# Substitutions in a minibinder against an alphaproteobacterial HIT domain-containing protein

The target was a HIT domain-containing protein from Alphaproteobacteria.

Target sequence: MAEFSLHSELAANCVPVATWSLSELLLCNDANYPWLVLVPAQPGLRDFHDLPPDDMVSVGREISRASQALVELFAPDKVNVAALGNVVPQLHIHVVARFTRDLAWPSPVWGFAPPKAYASDVLDARIADLRLAFG

Starting minibinder: SNPLDELLTPEQREIVDELEAIGQIVLDAIAAGKSEEEIDALVAKAREEVSEDQKMLIIELVNKLLKAPSLEEAREAFQKTLDRLREQFAAQNQ

This is the structural model for those sequences.
């Protein structure tokens, strides 16, 4: 039976935050940026065009919801949204709060510097704040 | 001081204390009418003694305080941020 399962690299590098109607919501374990990852929870998805049309609309709404939570919590200068997939081919969408003072600004975060793991207590506090912001 | 501080581990207390010190520097500088460039310099100097682990928390706090529409709102955001973090850490230990 074809069941959805999270790619091992996403499971290793991210922490679960919530399960939404279309996507699993993850926090990337890189303390340099408030960095969310949405993973549409259907088997076999690689790129955006693999999504059925109704799910394409739903993922747009979930990207907006994730972005609004980042704005509420962190008041960032920008929110970056991207789906890359060159290393991890399972469809996943990055939603990243960006600050003019952040480590990579104005560069994209991908490949800029090695990730810095959260201290566990800080990680847990951030997850709790994110869950509260989602309402 | 805050009564929740007694419920925090030494490591958690250090995080809160570092954010509180940096935030107070920023608020004082805003109240004194310092430019963002002057505030960045004060923060950079104070941050020399802060662990790498708190770097993003400091950036988030500083940005939130500088974006607040008034000093009163900046002070409120500062206190809410610290109170929330204390509450979260204390809850982890109960």
């Amino acid at each position: 039976m074809a069941e959805f399962s999270l790619h091992s690299e996403l499971a290793a590098n991210c922490v679960p935050v919530a399960t939404w109607s279309l996507s699993e919501l993850l926090l990337c374990n890189d303390a340099n940026y408030p960095w969310l990852v949405l993973v549409p929870a259907q088997p076999g998805l690689r790129d955006f065009h693999d999504l059925p049309p109704d799910d394409m609309v739903s993922v747009g709404r979930e990207i907006s919801r994730a972005s609004q939570a980042l704005v509420e919590l962190f008041a960032p200068d920008k929110v970056n949204v991207a789906a890359l997939g060159n290393v991890v081919p399972q469809l996943h969408i990055h939603v990243v709060a960006r600050f003019t003072r952040d480590l990579a600004w104005p560069s994209p975060v991908w490949g800029f510097a090695p990730p810095k793991a959260y201290a566990s207590d800080v990680l847990d506090a951030r997850i709790a704040d994110l869950r509260l912001a989602f309402g | 001081s805050n009564p929740l501080d007694e419920l925090l581990t030494p490591e958690q207390r250090e995080i809160v204390d570092e954010l509180e010190a940096i935030g107070q520097i920023v608020l004082d500088a805003i109240a004194a009418g310092k430019s963002e460039e002057e505030i960045d310099a004060l923060v950079a100097k104070a941050r020399e003694e802060v662990s790498e682990d708190q770097k993003m928390l400091i950036i988030e706090l500083v940005n939130k305080l500088l974006k607040a529409p008034s000093l009163e709102e900046a002070r409120e955001a500062f206190q809410k941020t610290l109170d929330r973090l204390r509450e979260q850490f204390a809850a982890q230990n109960q």

All structures and binding effects described here were predicted by computation, not measured experimentally.

## Helices 4 and 5

The first mutant changed binder glutamate 60 to tyrosine and glutamine 88 to arginine. It was predicted to bind far less tightly than the starting design, which remained the incumbent. Glu60, on helix 4, had rested against target Phe74 and formed a salt bridge with Arg126. Tyrosine lost that bridge and took over binder Met56's contacts with target Pro34 and Phe99, suggesting crowding. On helix 5, Arg88 replaced Arg84 as the partner of target Asp129.

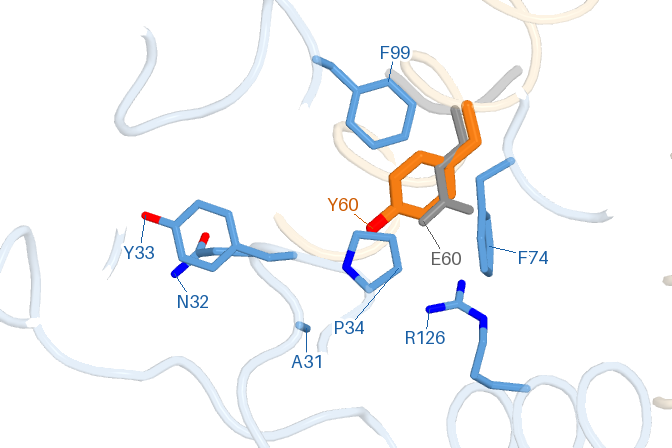
Glutamate 60 (gray) to tyrosine (orange), with target residues in blue, including Pro34, Phe74, Phe99 and Arg126. The close-ups each come from a single predicted structure, whose polar contacts are dashed; the text counts only contacts that most of the models share.

For asparagine 63 to serine with phenylalanine 89 to threonine, predicted binding was much lower. Ser63 preserved the hydrogen bond to the backbone of target Ala75 and the contact with Phe99. The small, polar Thr89 lost the ring's packing against target Asp121 and Val122, and binder Gln12 also let go of Asp121. The contacts pointed to position 89, although neither substitution was tested separately.

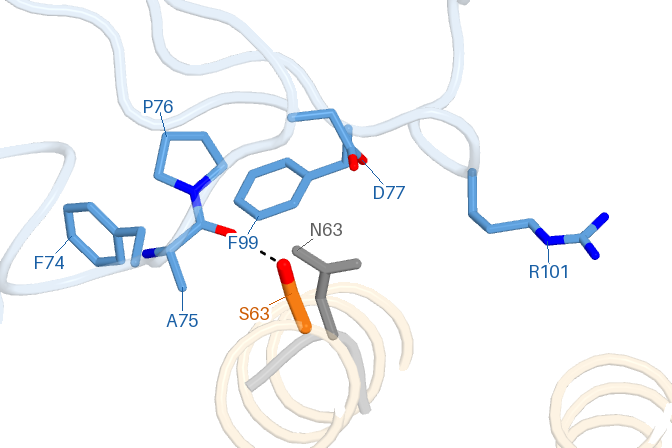
Asparagine 63 to serine, with target Ala75, Phe99 and Arg101.

The mutant combining glutamate 60 to tyrosine with arginine 84 to glutamine showed far poorer computed binding. It removed the binder charges that had paired with target Arg126 and Asp129. No reliable bound arrangement emerged, so the behavior of the new side chains was unknown.

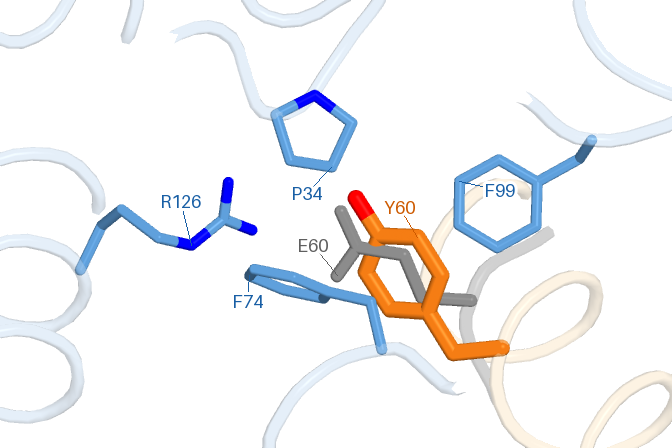
Glutamate 60 to tyrosine, with target Pro34, Phe74, Phe99 and Arg126.

Methionine 56 to glutamine was paired with glutamine 88 to arginine, and the predicted verdict was beneficial. Gln88 had only leaned on target Ala125, whereas the longer, positive arginine also reached Ala128 and formed a salt bridge with Asp129. Gln56 kept methionine's contacts with target Ala31 and Asn32 but left Tyr33, Pro34 and Phe99. Binder Glu60 now touched target Phe99, while binder Asp53 lost its bridge to target Lys116. Arginine plausibly suited this acidic stretch, but its contribution was not isolated. This mutant became the incumbent.

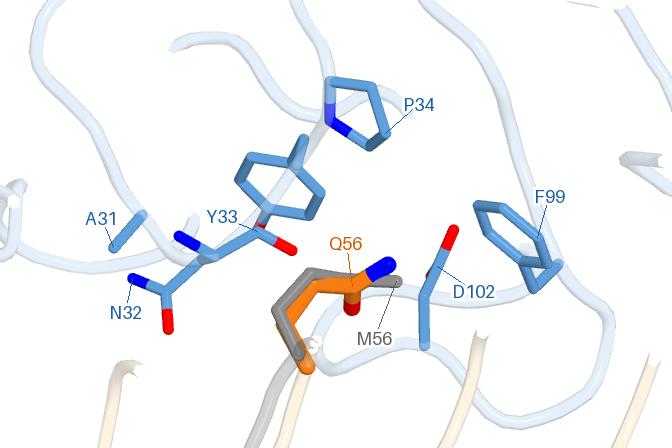
Methionine 56 to glutamine, with target Ala31, Asn32, Tyr33, Pro34 and Phe99.

## The periphery of the interface

With glutamate 14 to glutamine and arginine 47 to lysine, predicted affinity was roughly maintained. Neither binder position, on helices 2 and 3 respectively, engaged the target consistently before or after, which probably explained the tolerance. The substitutions were not kept.

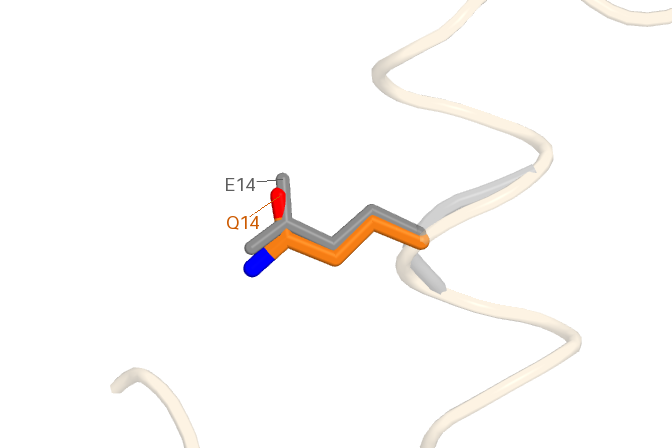
Glutamate 14 to glutamine, with no target residue near enough to draw.

Judged against the incumbent, the mutant carrying valine 50 to threonine and glutamate 76 to lysine had a modelled hold that was neither firmer nor looser. Loop position 50 and helix 5 position 76 made no lasting target contact in either form, and even a charge reversal appeared to matter little. The incumbent stayed.

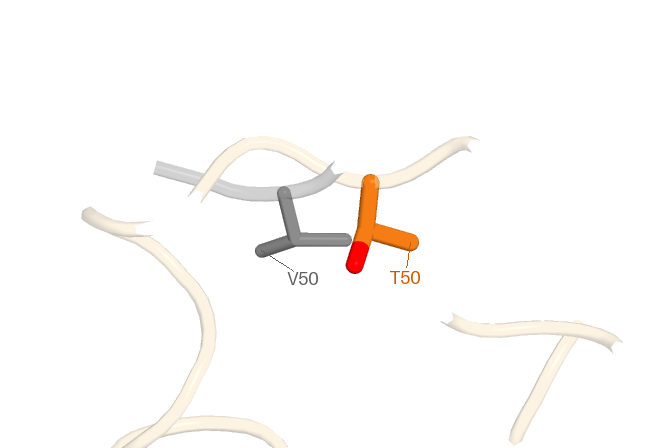
Valine 50 to threonine, with no target residue close enough to show.

## Contacts around target Asp121 and Arg101

The mutant with glutamate 52 to leucine and phenylalanine 89 to leucine was expected to bind less tightly than the incumbent. Leu52 lay against target Lys116 as glutamate had, though without a complementary charge. Leu89 kept target Asp121 but no longer reached Val122, and binder Arg88 slipped off target Ala128. As with threonine, a smaller residue at 89 seemed to cover this target helix less well.

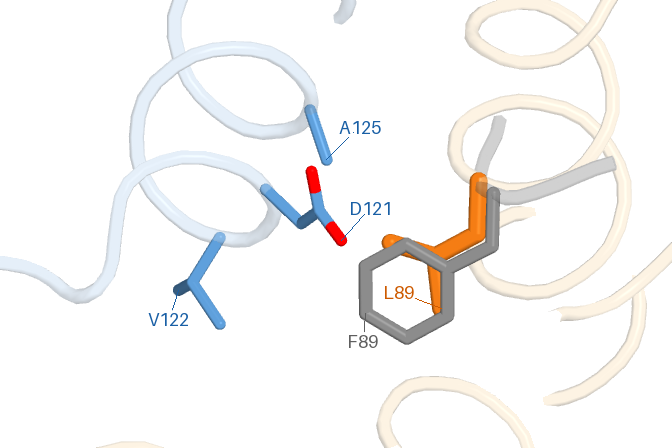
Phenylalanine 89 to leucine, with target Asp121, Val122 and Ala125.

For asparagine 63 to tryptophan with glutamine 92 to glycine, computed binding was much lower. Trp63 retained asparagine's contacts and spread onto target Asp77 and Arg101. However, binder Lys64 and Lys67 lost their hydrogen bonds to the target backbone at Leu73, Ala75 and Pro76, perhaps displaced by the bulky ring. Gly92 gave up glutamine's packing and hydrogen bond with target Asp121, and may also have destabilized helix 5.

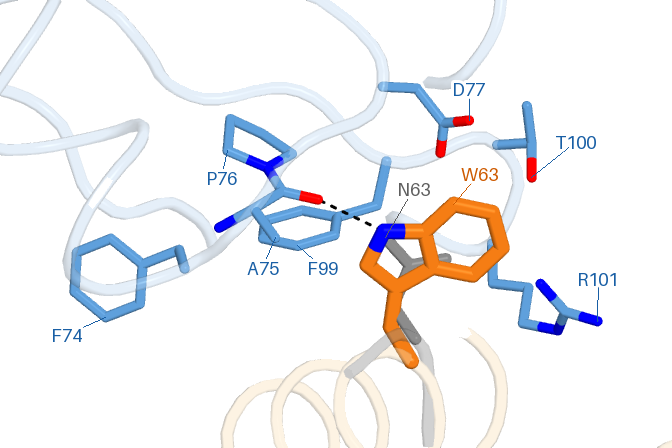
Asparagine 63 to tryptophan, with target Ala75, Asp77, Phe99 and Arg101.

Changing glutamine 12 to methionine and isoleucine 59 to arginine gave far poorer predicted binding. Met12, on helix 2, still touched target Asp121 but lacked glutamine's hydrogen bond. Ile59, on helix 4, had packed against target Phe99 and Arg101; arginine left Phe99, touched Asp102 and bonded to the Arg101 backbone. Trading hydrophobic cover for a positive charge beside target Arg101 may have outweighed gains elsewhere, including a bridge from binder Lys67 to target Asp77.

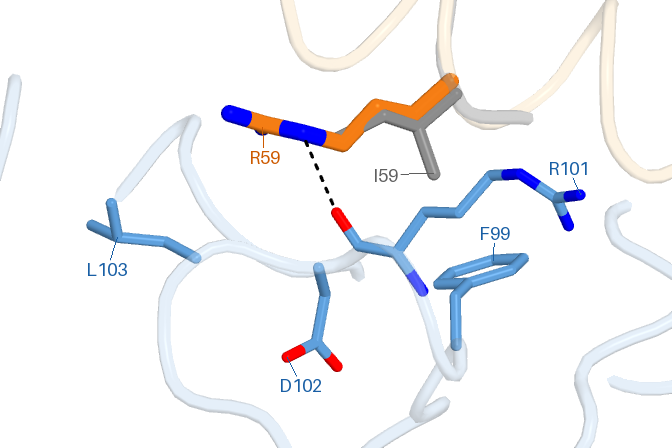
Isoleucine 59 to arginine, with target Phe99, Arg101, Asp102 and Leu103.

## The target helix from Asp121 to Asp129

Leucine 57 to valine with leucine 66 to histidine, both on binder helix 4, was predicted to be detrimental. Leu57 had sat against target Val122, whereas the shorter valine only grazed Val122 and Arg126. Position 66 remained at the margin of target Arg101, and binder Lys67 exchanged its bond to target Ala75 for a bridge to Asp77. Reduced hydrophobic packing at 57 was a plausible cause.

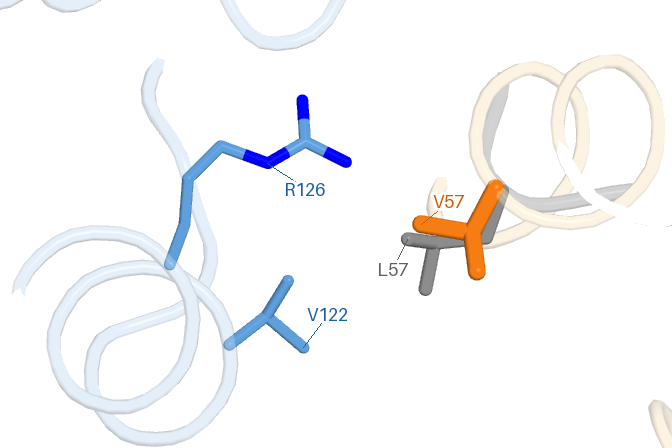
Leucine 57 to valine, with target Val122 and Arg126.

With glutamine 12 to glutamate and leucine 57 to tyrosine, predicted affinity decreased sharply. Glu12 placed a negative charge beside target Asp121, where glutamine had offered a hydrogen bond, so repulsion probably contributed. Tyr57 still met target Val122, and the contacts did not reveal whether its larger ring carried a cost.

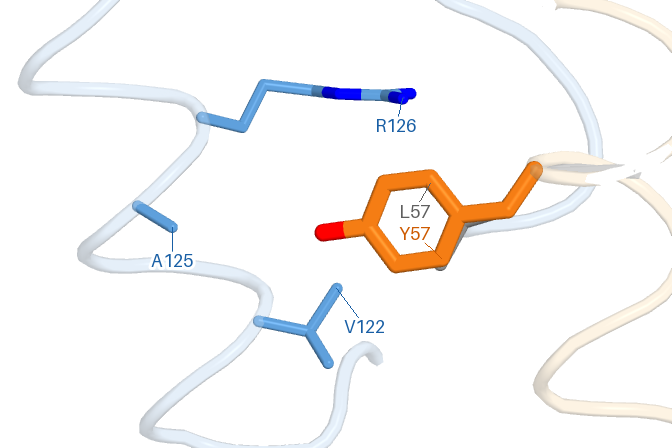
Leucine 57 to tyrosine, with target Val122, Ala125 and Arg126.

Relative to the incumbent, aspartate 40 to glutamate with arginine 88 to phenylalanine loosened the modelled hold. Phe88 lay across target Asp124, Ala125 and Ala128 but could not replace arginine's salt bridge to Asp129. On helix 3, Glu40 kept the bridge to target Arg101, while neighboring binder Glu36 lost its own. Either missing charge pair could have mattered.

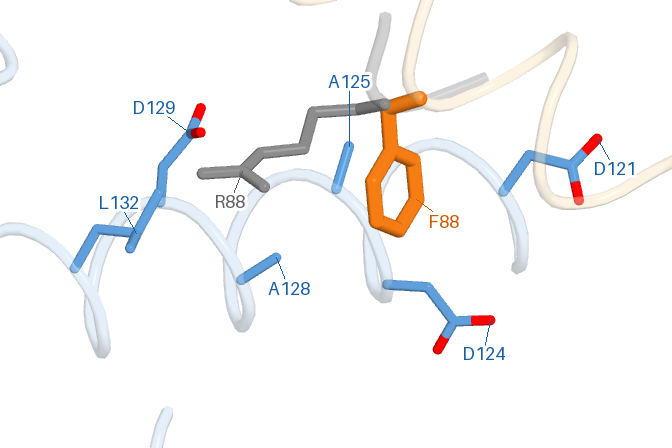
Arginine 88 to phenylalanine, with target Asp124, Ala125, Ala128 and Asp129.

The mutant with glutamate 60 to aspartate and leucine 85 to valine was predicted to bind far less tightly. It could not be placed on the target with confidence, leaving any explanation tentative. Aspartate kept the charge but may have fitted poorly among target Phe74, Phe99 and Arg126. Leu85 had only brushed target Ala125, though valine, a weaker helix former, could have disturbed helix 5.

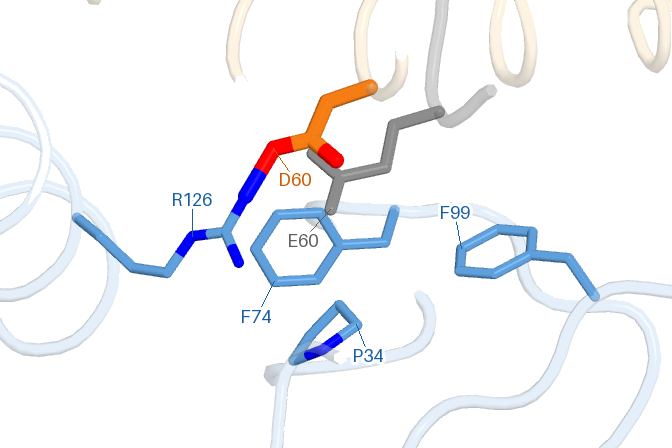
Glutamate 60 to aspartate, with target Pro34, Phe74, Phe99 and Arg126.

## The loop leading into helix 4

For glutamate 18 to aspartate with glutamate 52 to tryptophan, predicted binding was higher. Neither new side chain engaged the target consistently, and Glu52's contact with target Lys116 disappeared. The gains lay next door: binder Asp53 made a backbone hydrogen bond to target Lys116, and binder Gln54 bonded to the backbone of target Ala117 and packed against Tyr118. Trp52 may have repositioned the loop, but a role for Asp18 on helix 2 could not be excluded. Both substitutions passed into the new incumbent.

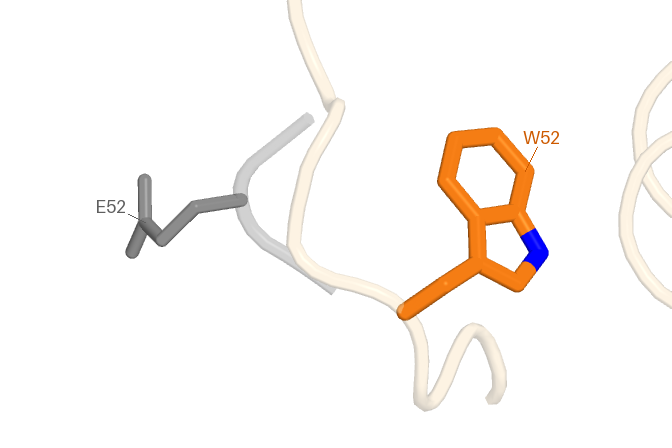
Glutamate 52 to tryptophan, with the old binder laid onto the new pose and no target residue near enough to draw.

The mutant combining aspartate 53 to leucine with glutamate 60 to phenylalanine showed far poorer computed binding. No dependable complex was obtained. Leu53 may have disrupted the loop's approach to target Lys116, and Phe60, like tyrosine earlier, may have been too bulky beside target Phe74 and Phe99.

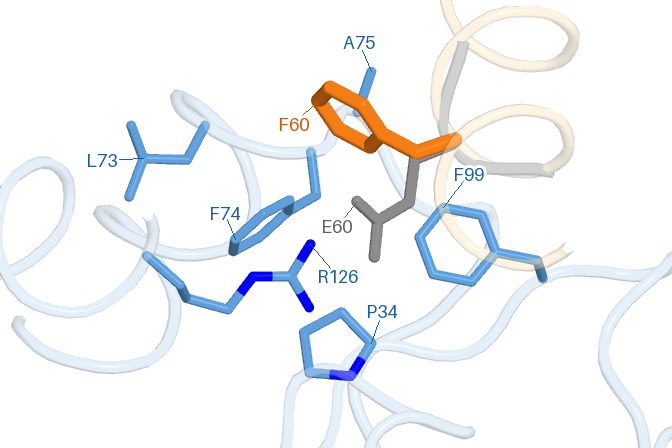
Glutamate 60 to phenylalanine, laid onto the earlier design's pose, with target Pro34, Phe74, Phe99 and Arg126.

## The target-facing sides of helices 4 and 5

Leucine 57 to alanine with asparagine 63 to tyrosine was computed to be strongly detrimental. The binding geometry was again uncertain. Alanine was probably too short to reproduce leucine's packing on target Val122, while tyrosine put a large ring where a compact amide had bonded to the backbone of target Ala75.

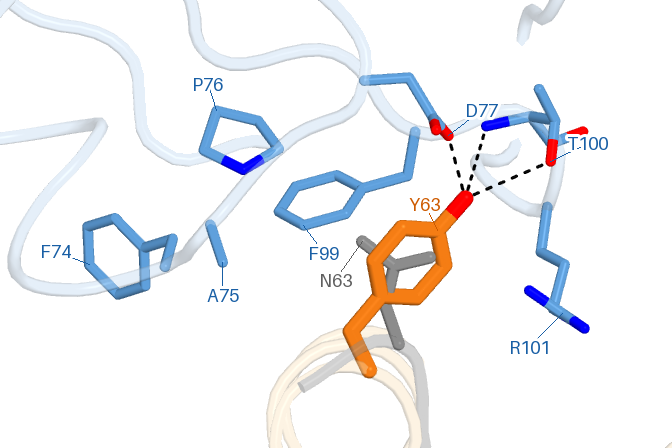
Asparagine 63 to tyrosine, with target Ala75, Asp77, Phe99 and Arg101.

With lysine 67 to isoleucine and arginine 84 to isoleucine, predicted affinity was about maintained. Ile67 lost lysine's hydrogen bonds to the backbone of target Ala75 and Pro76, and Ile84 only skimmed target Asp129, against which arginine had rested. These contacts appeared dispensable, although new packing between binder Lys64 and target Phe74 may have compensated. The incumbent was retained.

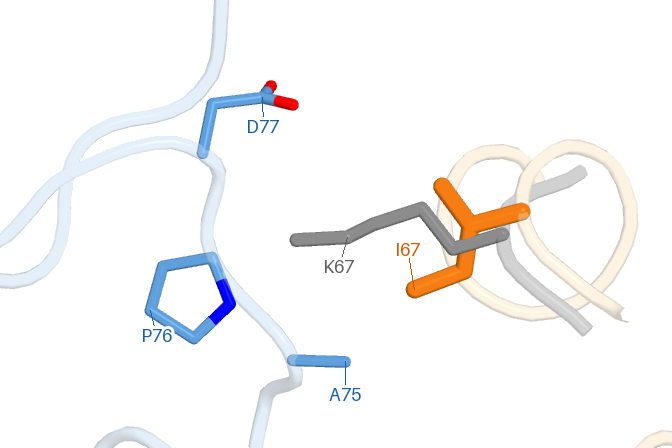
Lysine 67 to isoleucine, with target Ala75, Pro76 and Asp77.

Against the incumbent, glutamate 60 to valine with glutamine 92 to tyrosine left the modelled hold about as firm. Val60 lost the bridge to target Arg126 but kept Phe74 and Phe99. Tyr92 traded a hydrogen bond to the backbone of target Asp121 for broader packing over Ser120, Asp121 and Asp124, and binder Asn63 gained a bond to target Arg101. The Arg126 bridge thus seemed replaceable in this setting, suggesting that fit at 60 mattered more than charge alone. Neither substitution was carried forward.

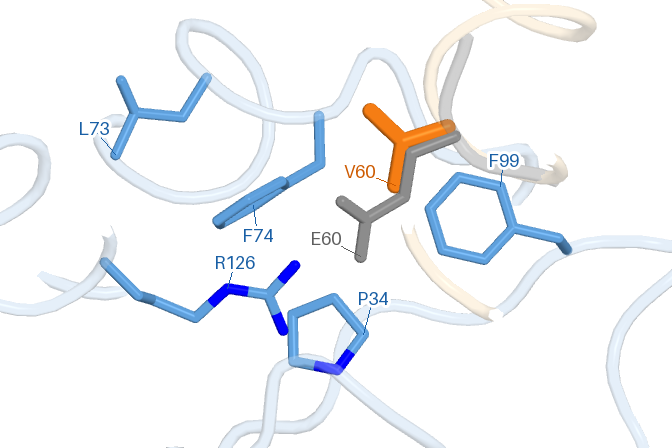
Glutamate 60 to valine, with target Phe74, Phe99 and Arg126.

The mutant with glutamine 12 to arginine and arginine 84 to histidine was expected to bind less tightly than the incumbent. Arg12 replaced glutamine's hydrogen bond to target Asp121 with a salt bridge, and His84 added a hydrogen bond to target Asp129. These apparently favorable contacts did not explain the result.

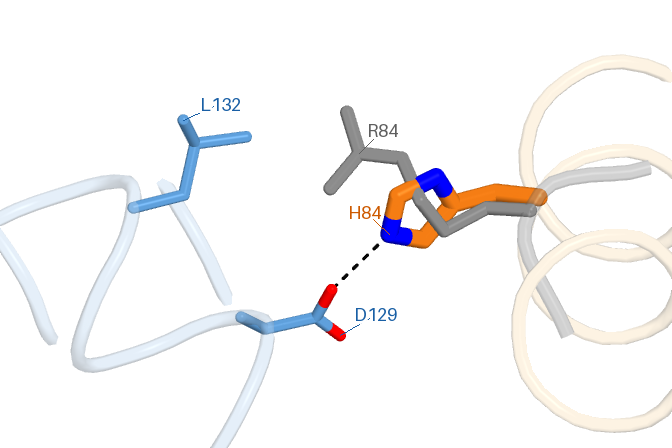
Arginine 84 to histidine, with target Asp129 and Leu132.

## The whole interface

The best design carried glutamate 18 to aspartate, glutamate 52 to tryptophan, methionine 56 to glutamine and glutamine 88 to arginine. It was predicted to bind far better than the starting design, with a confidently modelled interface.

Final sequence: SNPLDELLTPEQREIVDDLEAIGQIVLDAIAAGKSEEEIDALVAKAREEVSWDQKQLIIELVNKLLKAPSLEEAREAFQKTLDRLRERFAAQNQ

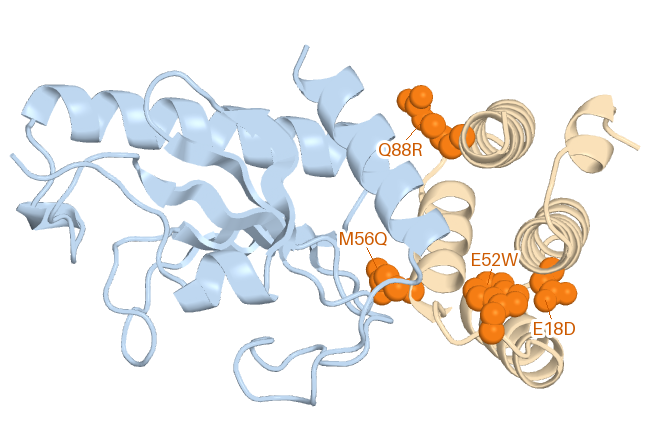
The final complex, with the target pale blue, the binder pale orange and side chains that differ from the start as orange spheres.

Because substitutions came in pairs, preferences at single positions remained inferences. On binder helix 4, the predictions favored moderately sized side chains: Leu57 against target Val122, Ile59 against Phe99 and Arg101, Glu60 against Phe74 and Phe99, and Asn63 bonded to the Ala75 backbone. Valine was tolerated at 60 alongside Tyr92. Facing the target's acidic helix, they favored neutral Gln12 at Asp121, aromatic Phe89 over Asp121 and Val122, glutamine or tyrosine at 92, and positive Arg88, introduced with Gln56, at Asp129. Binder Glu36 and Asp40 complemented target Arg101, while binder loop residues 53 and 54 bonded along target Lys116 to Ala119.

The predictions disfavored mutants with aromatics or aspartate at binder position 60, large rings at 63, arginine at 59, smaller residues at 89, phenylalanine at 88 or glycine at 92, along with every tested replacement of Gln12 or Leu57.